User: The target is an anti-sigma factor antagonist from Spirochaetota.

Target sequence: MNTMYKGQKMKLVFEENCGVGCILLSGRIDASNYKEFETFYNNHFKINKRILIDLKDVSFMDSTGLGSLVSCLKYSKEHSGILKLSGVENKVKVVFSITKANKIFEIFQDKESGIDSFR

Starting nanobody, numbered sequentially along the chain: QVQLVESGGGSVQAGGSLRLSCAASGQTSSLYIMGWFRQAPGKEREGVAALLLFFGVPYYADSVKGRFTVSLDNAKNTVYLQMNSLKPEDTALYYCAAEKRFFGLFLLESNADYWGQGTQVTVSA

The predicted pose of the binder on its target:
């Protein structure tokens, strides 16, 4: 099992659930890969403008990675979309507090509560 | 390309108020942050206040919290710095700065992509 590699590499999965586009982000997001994340977000936003990003399995996020989430939120709001987050815990929660991102995102404890919020 | 033009500097007595303006022109729709830095004689330039433009989130240096307010007029692409309860230590050349991307941090000089030429603020005792 290669959990060490997954803990350092970003992995992106898209799934639809009850009319919500869910992006499952795991591993690390930082200056080296934030553009890949933004591209993934934008491509799936074309499919479903109601998006939840679940961050439960994010092992590392720096301020650049957080900045990419803000860019995605701006893009969504500019194009009549909705972006919400779930699973902001541990070290990721610290980054959100320092950058004041906790003031601009709707954040839910888990994926299920996030999905339910789109009602 | 973006141009930034500051105005509103001047001289006031301690306890007074001034309002600085920074008008942005050019490719302004790409900007994420507009903000203010200042440099007193013999000192390094320091961040004062910034605004995350689309979301309206302000950030302030500790030395100016509660006294200075940053705001935006979207129609004019102009950011204001309302400076109240001015102190002699607020005397400095004030620069407007703008950033094309938010990298998660405020008031970091190296993130600024555009700079104005500065406007002088002088606060006498």
């Amino acid at each position: 099992m290669n959990t060490m590699y997954k803990g350092q590499k970003m992995k992106l999965v898209f799934e639809e659930n009850c009319g919500v586009g869910c992006i499952l982000l795991s591993g690390r997001i930082d200056a080296s890969n934030y553009k890949e994340f933004e591209t993934f977000y934008n491509n799936h936003f074309k499919i479903n403008k109601r998006i939840l990003i679940d961050l439960k399995d994010v092992s590392f996020m720096d301020s650049t990675g957080l900045g990419s989430l803000v860019s995605c939120l701006k893009y969504s709001k500019e194009h009549s979309g909705i972006l919400k987050l779930s699973g902001v815990e541990n070290k990721v929660k610290v980054v959100f507090s320092i950058t004041k991102a906790n003031k601009i995102f709707e954040i839910f404890q888990d994926k299920e509560s996030g999905i339910d919020s789109f009602r | 390309q973006v141009q930034l033009v500051e105005s509103g500097g001047g001289s006031v007595q301690a306890g007074g108020s001034l309002r600085l303006s920074c008008a942005a022109s050019g490719q302004t729709s790409s900007l994420y942050i507009m903000g203010w830095f200042r440099q007193a004689p013999g000192k390094e330039r320091e961040g004062v206040a910034a605004l995350l433009l689309f979301f309206g989130v302000p950030y302030y240096a500790d030395s100016v919290k509660g006294r200075f307010t940053v705001s935006l007029d979207n129609a004019k692409n102009t950011v204001y710095l309302q400076m109240n309860s001015l102190k002699p230590e607020d005397t400095a050349l004030y620069y407007c700065a703008a950033e094309k991307r938010f990298f998660g941090l405020f008031l970091l000089e190296s993130n600024a992509d555009y700079w104005g030429q500065g406007t002088q603020v002088t606060v006498s005792a």

Advisor: Every structure and binding outcome here is a prediction from a modelled interface, not a measurement.

User: Rate p.Tyr32Trp as positive, negative or null for affinity.

Advisor: Null, by prediction, so it is not kept. The binder's Tyr32, in CDR1, lies against target Ser71 and Lys74. The larger tryptophan also reaches Val70, but binder Phe103 loses target Thr64, which may offset the gain.

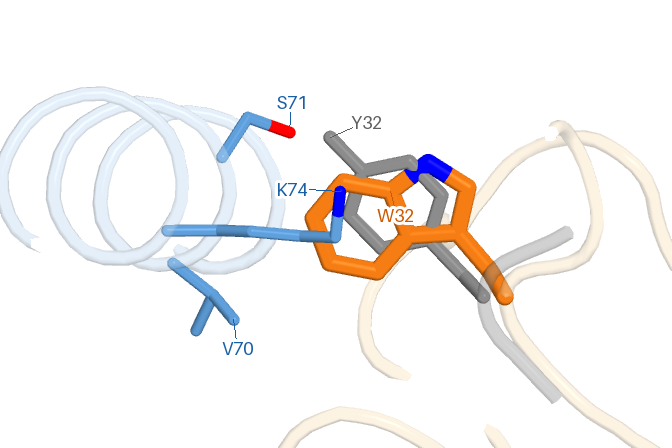
p.Tyr32Trp beside target Val70, Ser71 and Lys74, with the old side chain gray, the new one orange and target residues blue. In every panel, a dashed line is a polar contact in that particular model; the text goes by what most predictions agree on, which may be fewer bonds.

User: Would p.Phe54Tyr raise or lower binding relative to the best design so far?

Advisor: Lower it, the prediction says. Either ring at this CDR2 position rests against Lys74, Lys77 and Glu78 on a target helix. The contacts leave the decline unexplained, though the added hydroxyl may be awkward to accommodate.

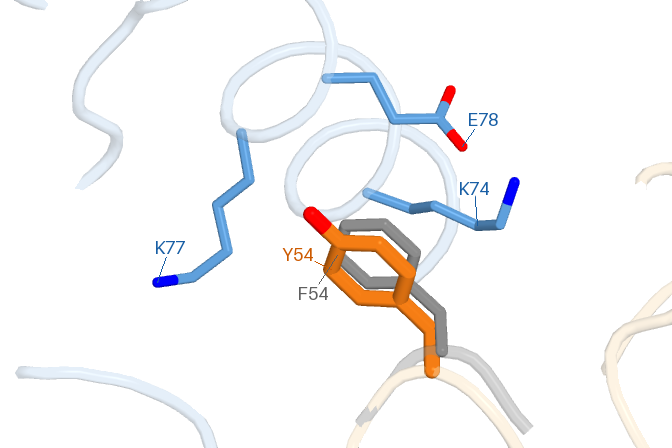
p.Phe54Tyr with target Lys74, Lys77 and Glu78.

User: Does the p.Arg101Ser variant lose affinity?

Advisor: Yes, a large loss is predicted. Arg101, in CDR3, leans on target Tyr34, forms a salt bridge with Glu38 and hydrogen-bonds to Ser71. Serine, short and uncharged, holds no lasting contact, and binder Phe103 also leaves target Thr64. Arginine's reach and charge both seem useful.

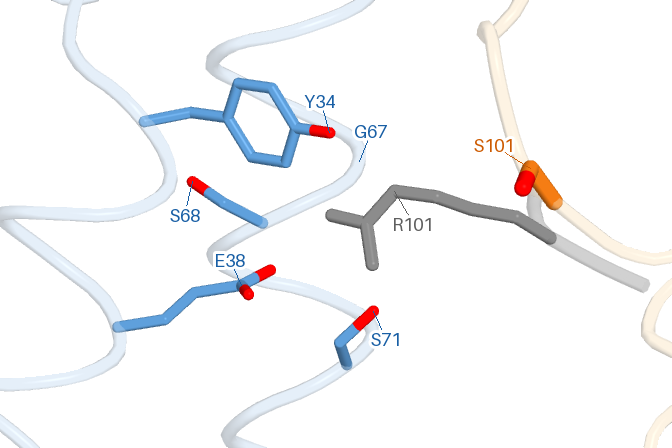
p.Arg101Ser with target Tyr34, Glu38, Gly67, Ser68 and Ser71.

User: Describe the binding consequence of p.Phe103Arg.

Advisor: Improvement, as modelled, making this the best design so far. In CDR3, Phe103 touches target Thr64 and makes a backbone hydrogen bond to Ser63, whereas arginine only grazes Thr99. Those contacts don't account for the gain; perhaps a polar side chain better suits these polar neighbours.

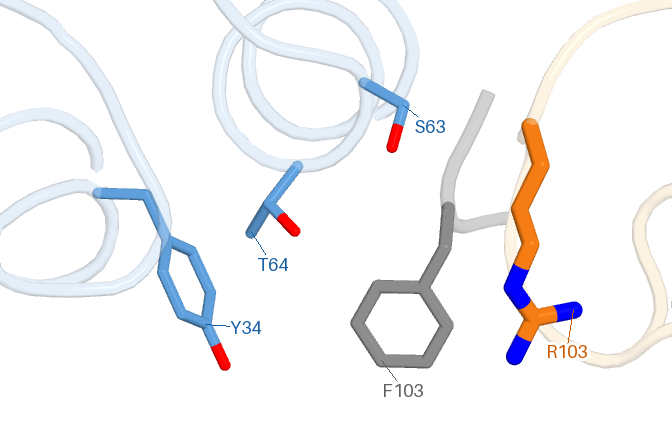
p.Phe103Arg with target Tyr34, Ser63 and Thr64.

User: What happens to binding with p.Gly104Glu?

Advisor: It is predicted to get much weaker. Gly104 in CDR3 just brushes target Thr99, and glutamate makes fuller contact. That may amount to crowding a charge into a tight space, or the loop may need glycine's flexibility.

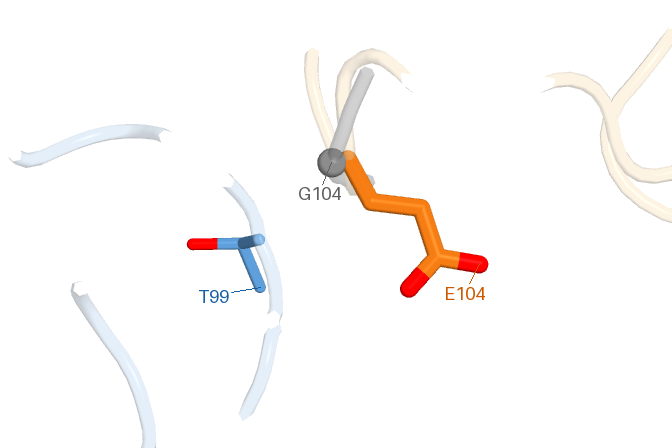
p.Gly104Glu with target Thr99.

User: Is p.Phe54His positive, negative or null for affinity?

Advisor: Strongly negative, by prediction. Histidine keeps target Lys74 but gives up Lys77 and Glu78. Binder Phe55 also loses target Ile104, and binder Phe106 loses target Ile98. A smaller, more polar ring probably covers the lysines' hydrocarbon stems less well.

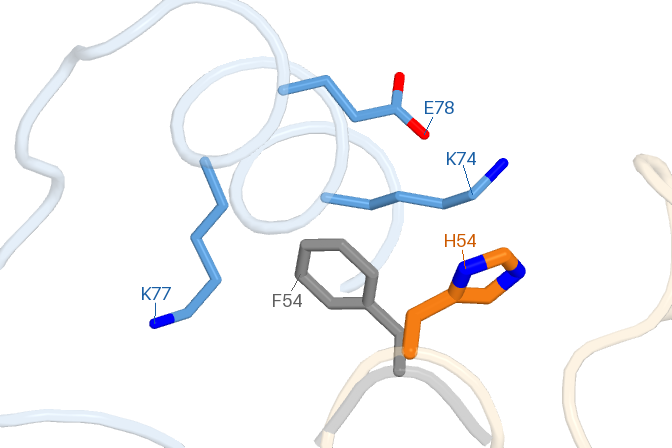
p.Phe54His with target Lys74, Lys77 and Glu78.

User: Would p.Phe54Leu + p.Val57Tyr + p.Phe102Leu raise or lower binding?

Advisor: Lower it sharply, according to the model, which finds no reliable placement for this variant. Beforehand, Phe54 lies along the target's Lys74 helix, Val57 in CDR2 skims target Lys103 and Ile104, and Phe102 in CDR3 covers target Leu66, Val70, Thr99 and Ala101. Removing both rings plausibly costs hydrophobic contact, but the changes cannot be separated here.

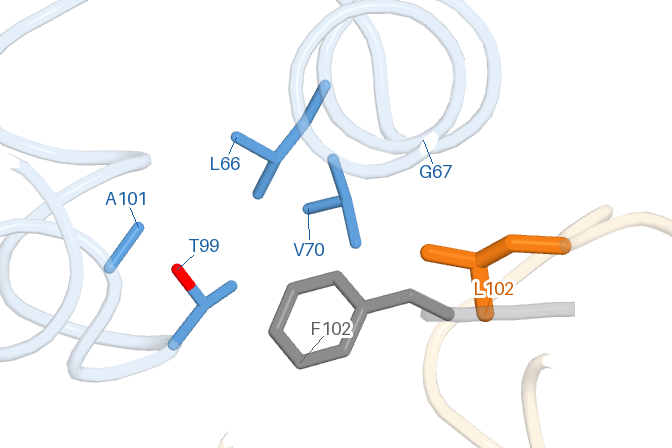
p.Phe102Leu with target Leu66, Gly67, Val70, Thr99 and Ala101.

User: Does p.Val57Phe + p.Tyr59Ser + p.Gly104Ala cost affinity?

Advisor: Yes, a decline is expected. Phe57 settles against target Lys103 and Ala104 against target Thr99, while Ser59 in CDR2 drops tyrosine's contact with target Lys100. Elsewhere, binder Leu105 and Phe106 gain target Lys103 and Lys100 respectively, but binder Phe102 loses Thr99. The added contacts bring no net benefit, and no single change can be blamed.

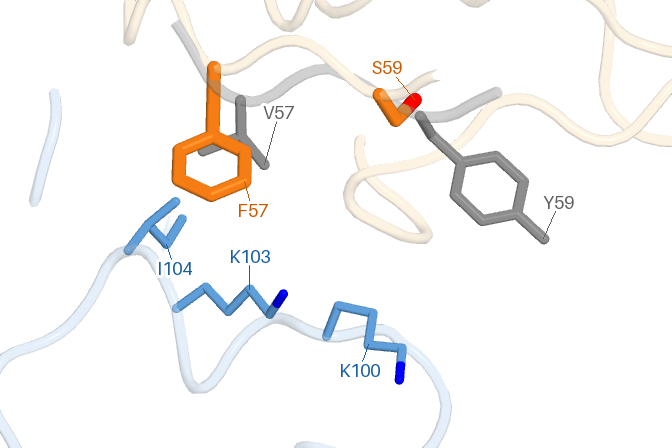
p.Val57Phe and p.Tyr59Ser with target Lys100, Lys103 and Ile104.

User: What does p.Phe55Met + p.Tyr59Gly + p.Phe106Gln do to binding?

Advisor: Improvement, as predicted by the model; this becomes the best design so far, with Arg103 retained. Met55 in CDR2 keeps target Leu73, Lys77 and Ile104 but releases Val70 and Lys74. Gly59 gives up target Lys100, and Gln106 in CDR3 keeps target Thr99 without Ile98.

Binder Phe54 now trades target Glu78 for Val70 and Leu73, while binder Phe102 trades Thr99 and Ala101 for Ile104. Flexible methionine may let these rings settle onto more hydrophobic surface, though the credit belongs to the changes together.

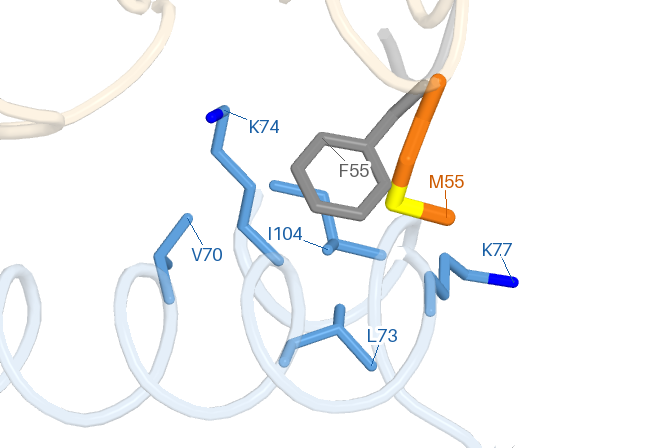
p.Phe55Met with target Val70, Leu73, Lys74, Lys77 and Ile104.

User: What happens if we go with p.Ser29Pro + p.Arg101Thr + p.Gly104Ser?

Advisor: Predicted binding weakens. Pro29 in CDR1 loses serine's faint touch on target Lys74, and Thr101 loses target Tyr34 and the Glu38 salt bridge. Ser104 meets target Thr99 and hydrogen-bonds to its backbone, while binder Gln106 lets go of it. Losing arginine is a likely cause, given p.Arg101Ser, but is not isolated here.

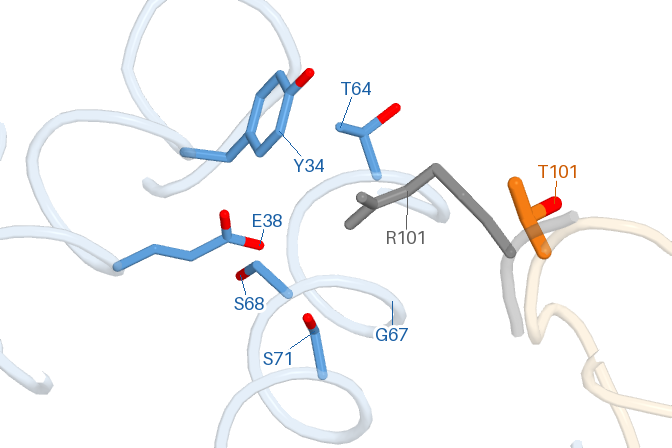
p.Arg101Thr with target Tyr34, Glu38, Thr64, Gly67, Ser68 and Ser71.

User: Rate p.Tyr32Thr + p.Met55Tyr + p.Arg101Phe for affinity.

Advisor: Very negative in the prediction, with no trustworthy binding arrangement to read new contacts from. The variant removes Tyr32's ring from target Val70, Ser71 and Lys74, along with its hydrogen bond to Ser71. It also puts a bulky ring where Met55 meets target Leu73, Lys77 and Ile104, and removes the charge facing Glu38. Any of these could contribute.

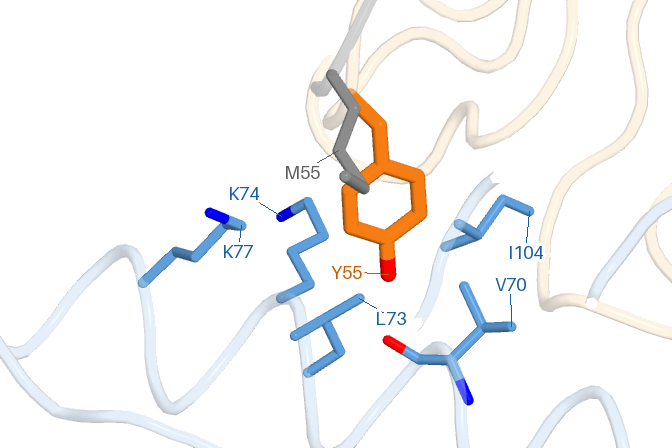
p.Met55Tyr, laid onto the earlier design's pose, with target Val70, Leu73, Lys74, Lys77 and Ile104.

User: Against the best design so far, would p.Arg103His raise or lower binding?

Advisor: Neither; computed binding is about the same, so arginine stays. Arg103 by now rests on target Ser63, whereas histidine only skims Ser63 and Thr99. Binder Val57 gains target Lys103 and binder Arg101 hydrogen-bonds to the backbone of target Thr64, but binder Gln106 loses Thr99. The position seems to accept either polar side chain.

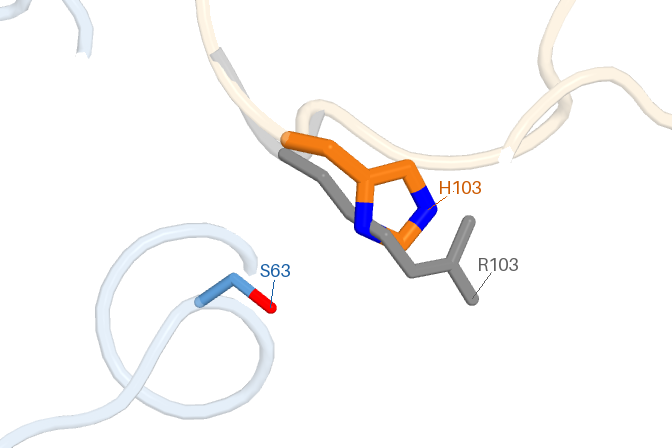
p.Arg103His with target Ser63.

User: Does p.Phe54Leu alone lose affinity?

Advisor: Yes, the predicted drop is large. Leucine keeps target Leu73, Lys74 and Lys77 but misses Val70, and a new backbone hydrogen bond from binder Ser29 to target Lys74 does not compensate. Being hydrophobic is apparently not enough without phenylalanine's broad, flat ring.

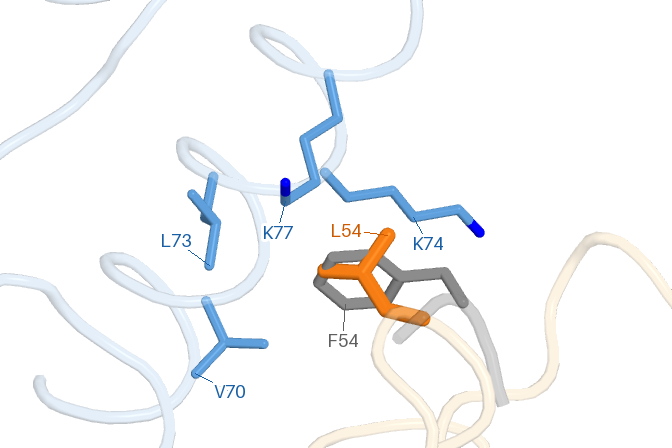
p.Phe54Leu with target Val70, Leu73, Lys74 and Lys77.

User: Give a verdict on the effect of p.Tyr32Lys.

Advisor: Decline, as computed. Lysine touches only target Lys74, giving up Val70 and Ser71, hydrogen bond included. Binder Arg101 also loses its salt bridge to target Glu38. Since tryptophan is tolerated, this spot probably prefers a ring to a positive charge beside Lys74.

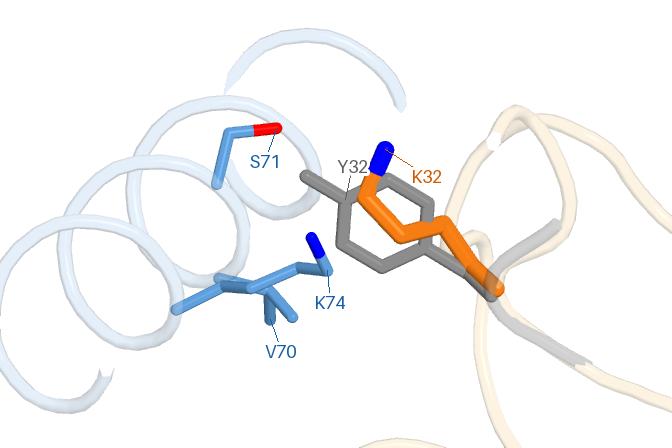
p.Tyr32Lys with target Val70, Ser71 and Lys74.

User: How does binding fare with p.Tyr32Ser + p.Phe54Gln + p.Arg101Ile?

Advisor: It is predicted to be far weaker, and the binder cannot be placed with confidence. Polar side chains replace both rings around target Val70 and Lys74, and isoleucine cannot form a salt bridge with Glu38. The result fits earlier losses at these positions, without showing which matters most.

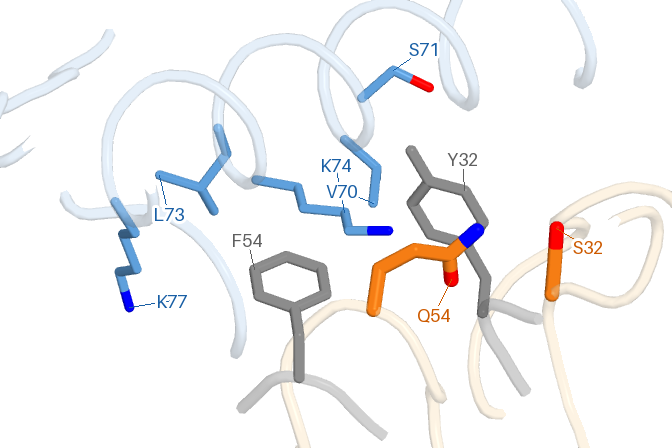
p.Phe54Gln and p.Tyr32Ser with target Val70, Ser71, Leu73, Lys74 and Lys77.

User: Is p.Leu52Pro positive, negative or null?

Advisor: Heavily negative, as modelled. Proline keeps this CDR2 position's contact with target Ile104, but binder Phe54, Met55 and Arg101 lose target Lys77, Ile104 and Tyr34 respectively. Binder Ser29 and Val57 gain backbone hydrogen bonds to target Lys74 and Lys103, and binder Phe102 regains target Ala101. Proline's rigid backbone may distort the loop at a cost that outweighs these gains.

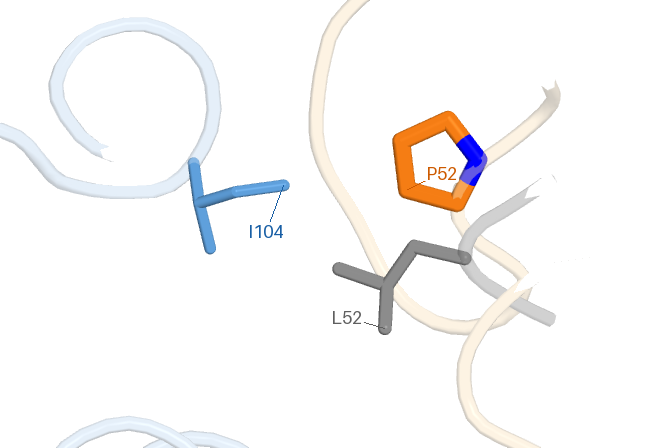
p.Leu52Pro with target Ile104.

User: Would p.Phe54Glu be expected to raise or lower binding?

Advisor: Lower it greatly, by prediction. Glutamate keeps target Lys74 but abandons Val70, Leu73 and Lys77, and sits near the like-charged Glu78. Binder Tyr32 also loses its packing against target Ser71, and binder Arg101 its salt bridge. Despite the lysines, this surface seems to want a nonpolar ring rather than an opposite charge.

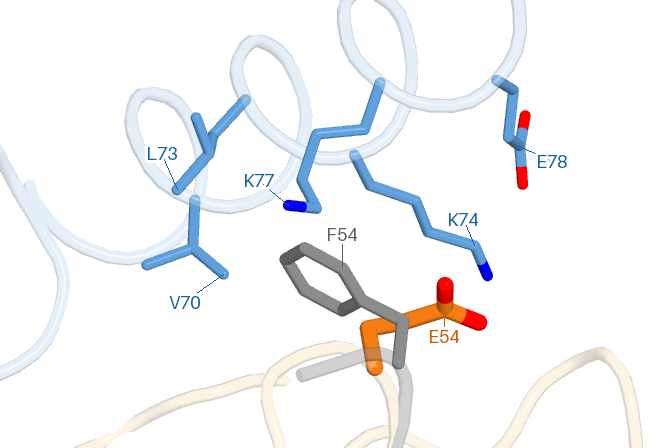
p.Phe54Glu with target Val70, Leu73, Lys74, Lys77 and Glu78.

User: Which design is best overall, and what does this target want?

Advisor: The best carries p.Phe55Met + p.Tyr59Gly + p.Phe103Arg + p.Phe106Gln. It is predicted to bind far better than the start, with a confidently modelled interface.

Final sequence: QVQLVESGGGSVQAGGSLRLSCAASGQTSSLYIMGWFRQAPGKEREGVAALLLFMGVPGYADSVKGRFTVSLDNAKNTVYLQMNSLKPEDTALYYCAAEKRFRGLQLLESNADYWGQGTQVTVSA

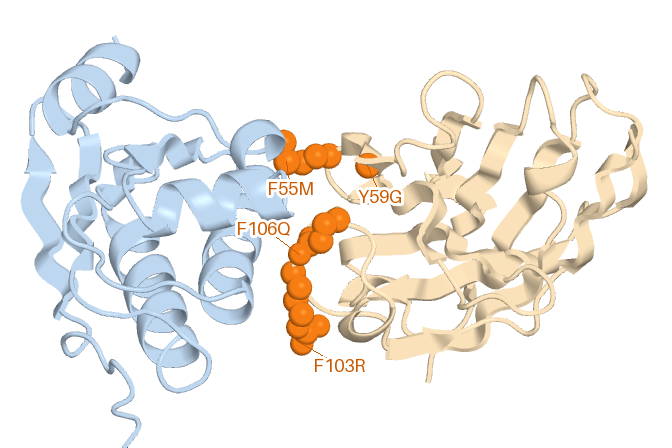
The final complex, with the target pale blue, the binder pale orange and side chains that differ from the start as orange spheres.

The predictions favor hydrophobic cover for the target helix bearing Val70, Leu73, Lys74 and Lys77. Binder position 54 wants phenylalanine, which beats every replacement tried, and position 32 suits tyrosine or tryptophan. Binder Leu52, Met55 and Phe102 gather around target Ile104, with Phe102 also covering Leu66 and Val70, although Met55 and Phe102 are never tested alone.

They also favor arginine at binder position 101, long enough to meet target Tyr34 and pair with Glu38. Position 103, near target Ser63, does well with arginine or histidine. Position 104 is safest as glycine, beside the target's Thr99, which binder Leu105 holds through a backbone hydrogen bond and Gln106 also touches.

The changes to avoid, on these predictions, are polar or smaller side chains at binder position 54, lysine at 32, a short side chain at 101, glutamate at 104 and proline at 52.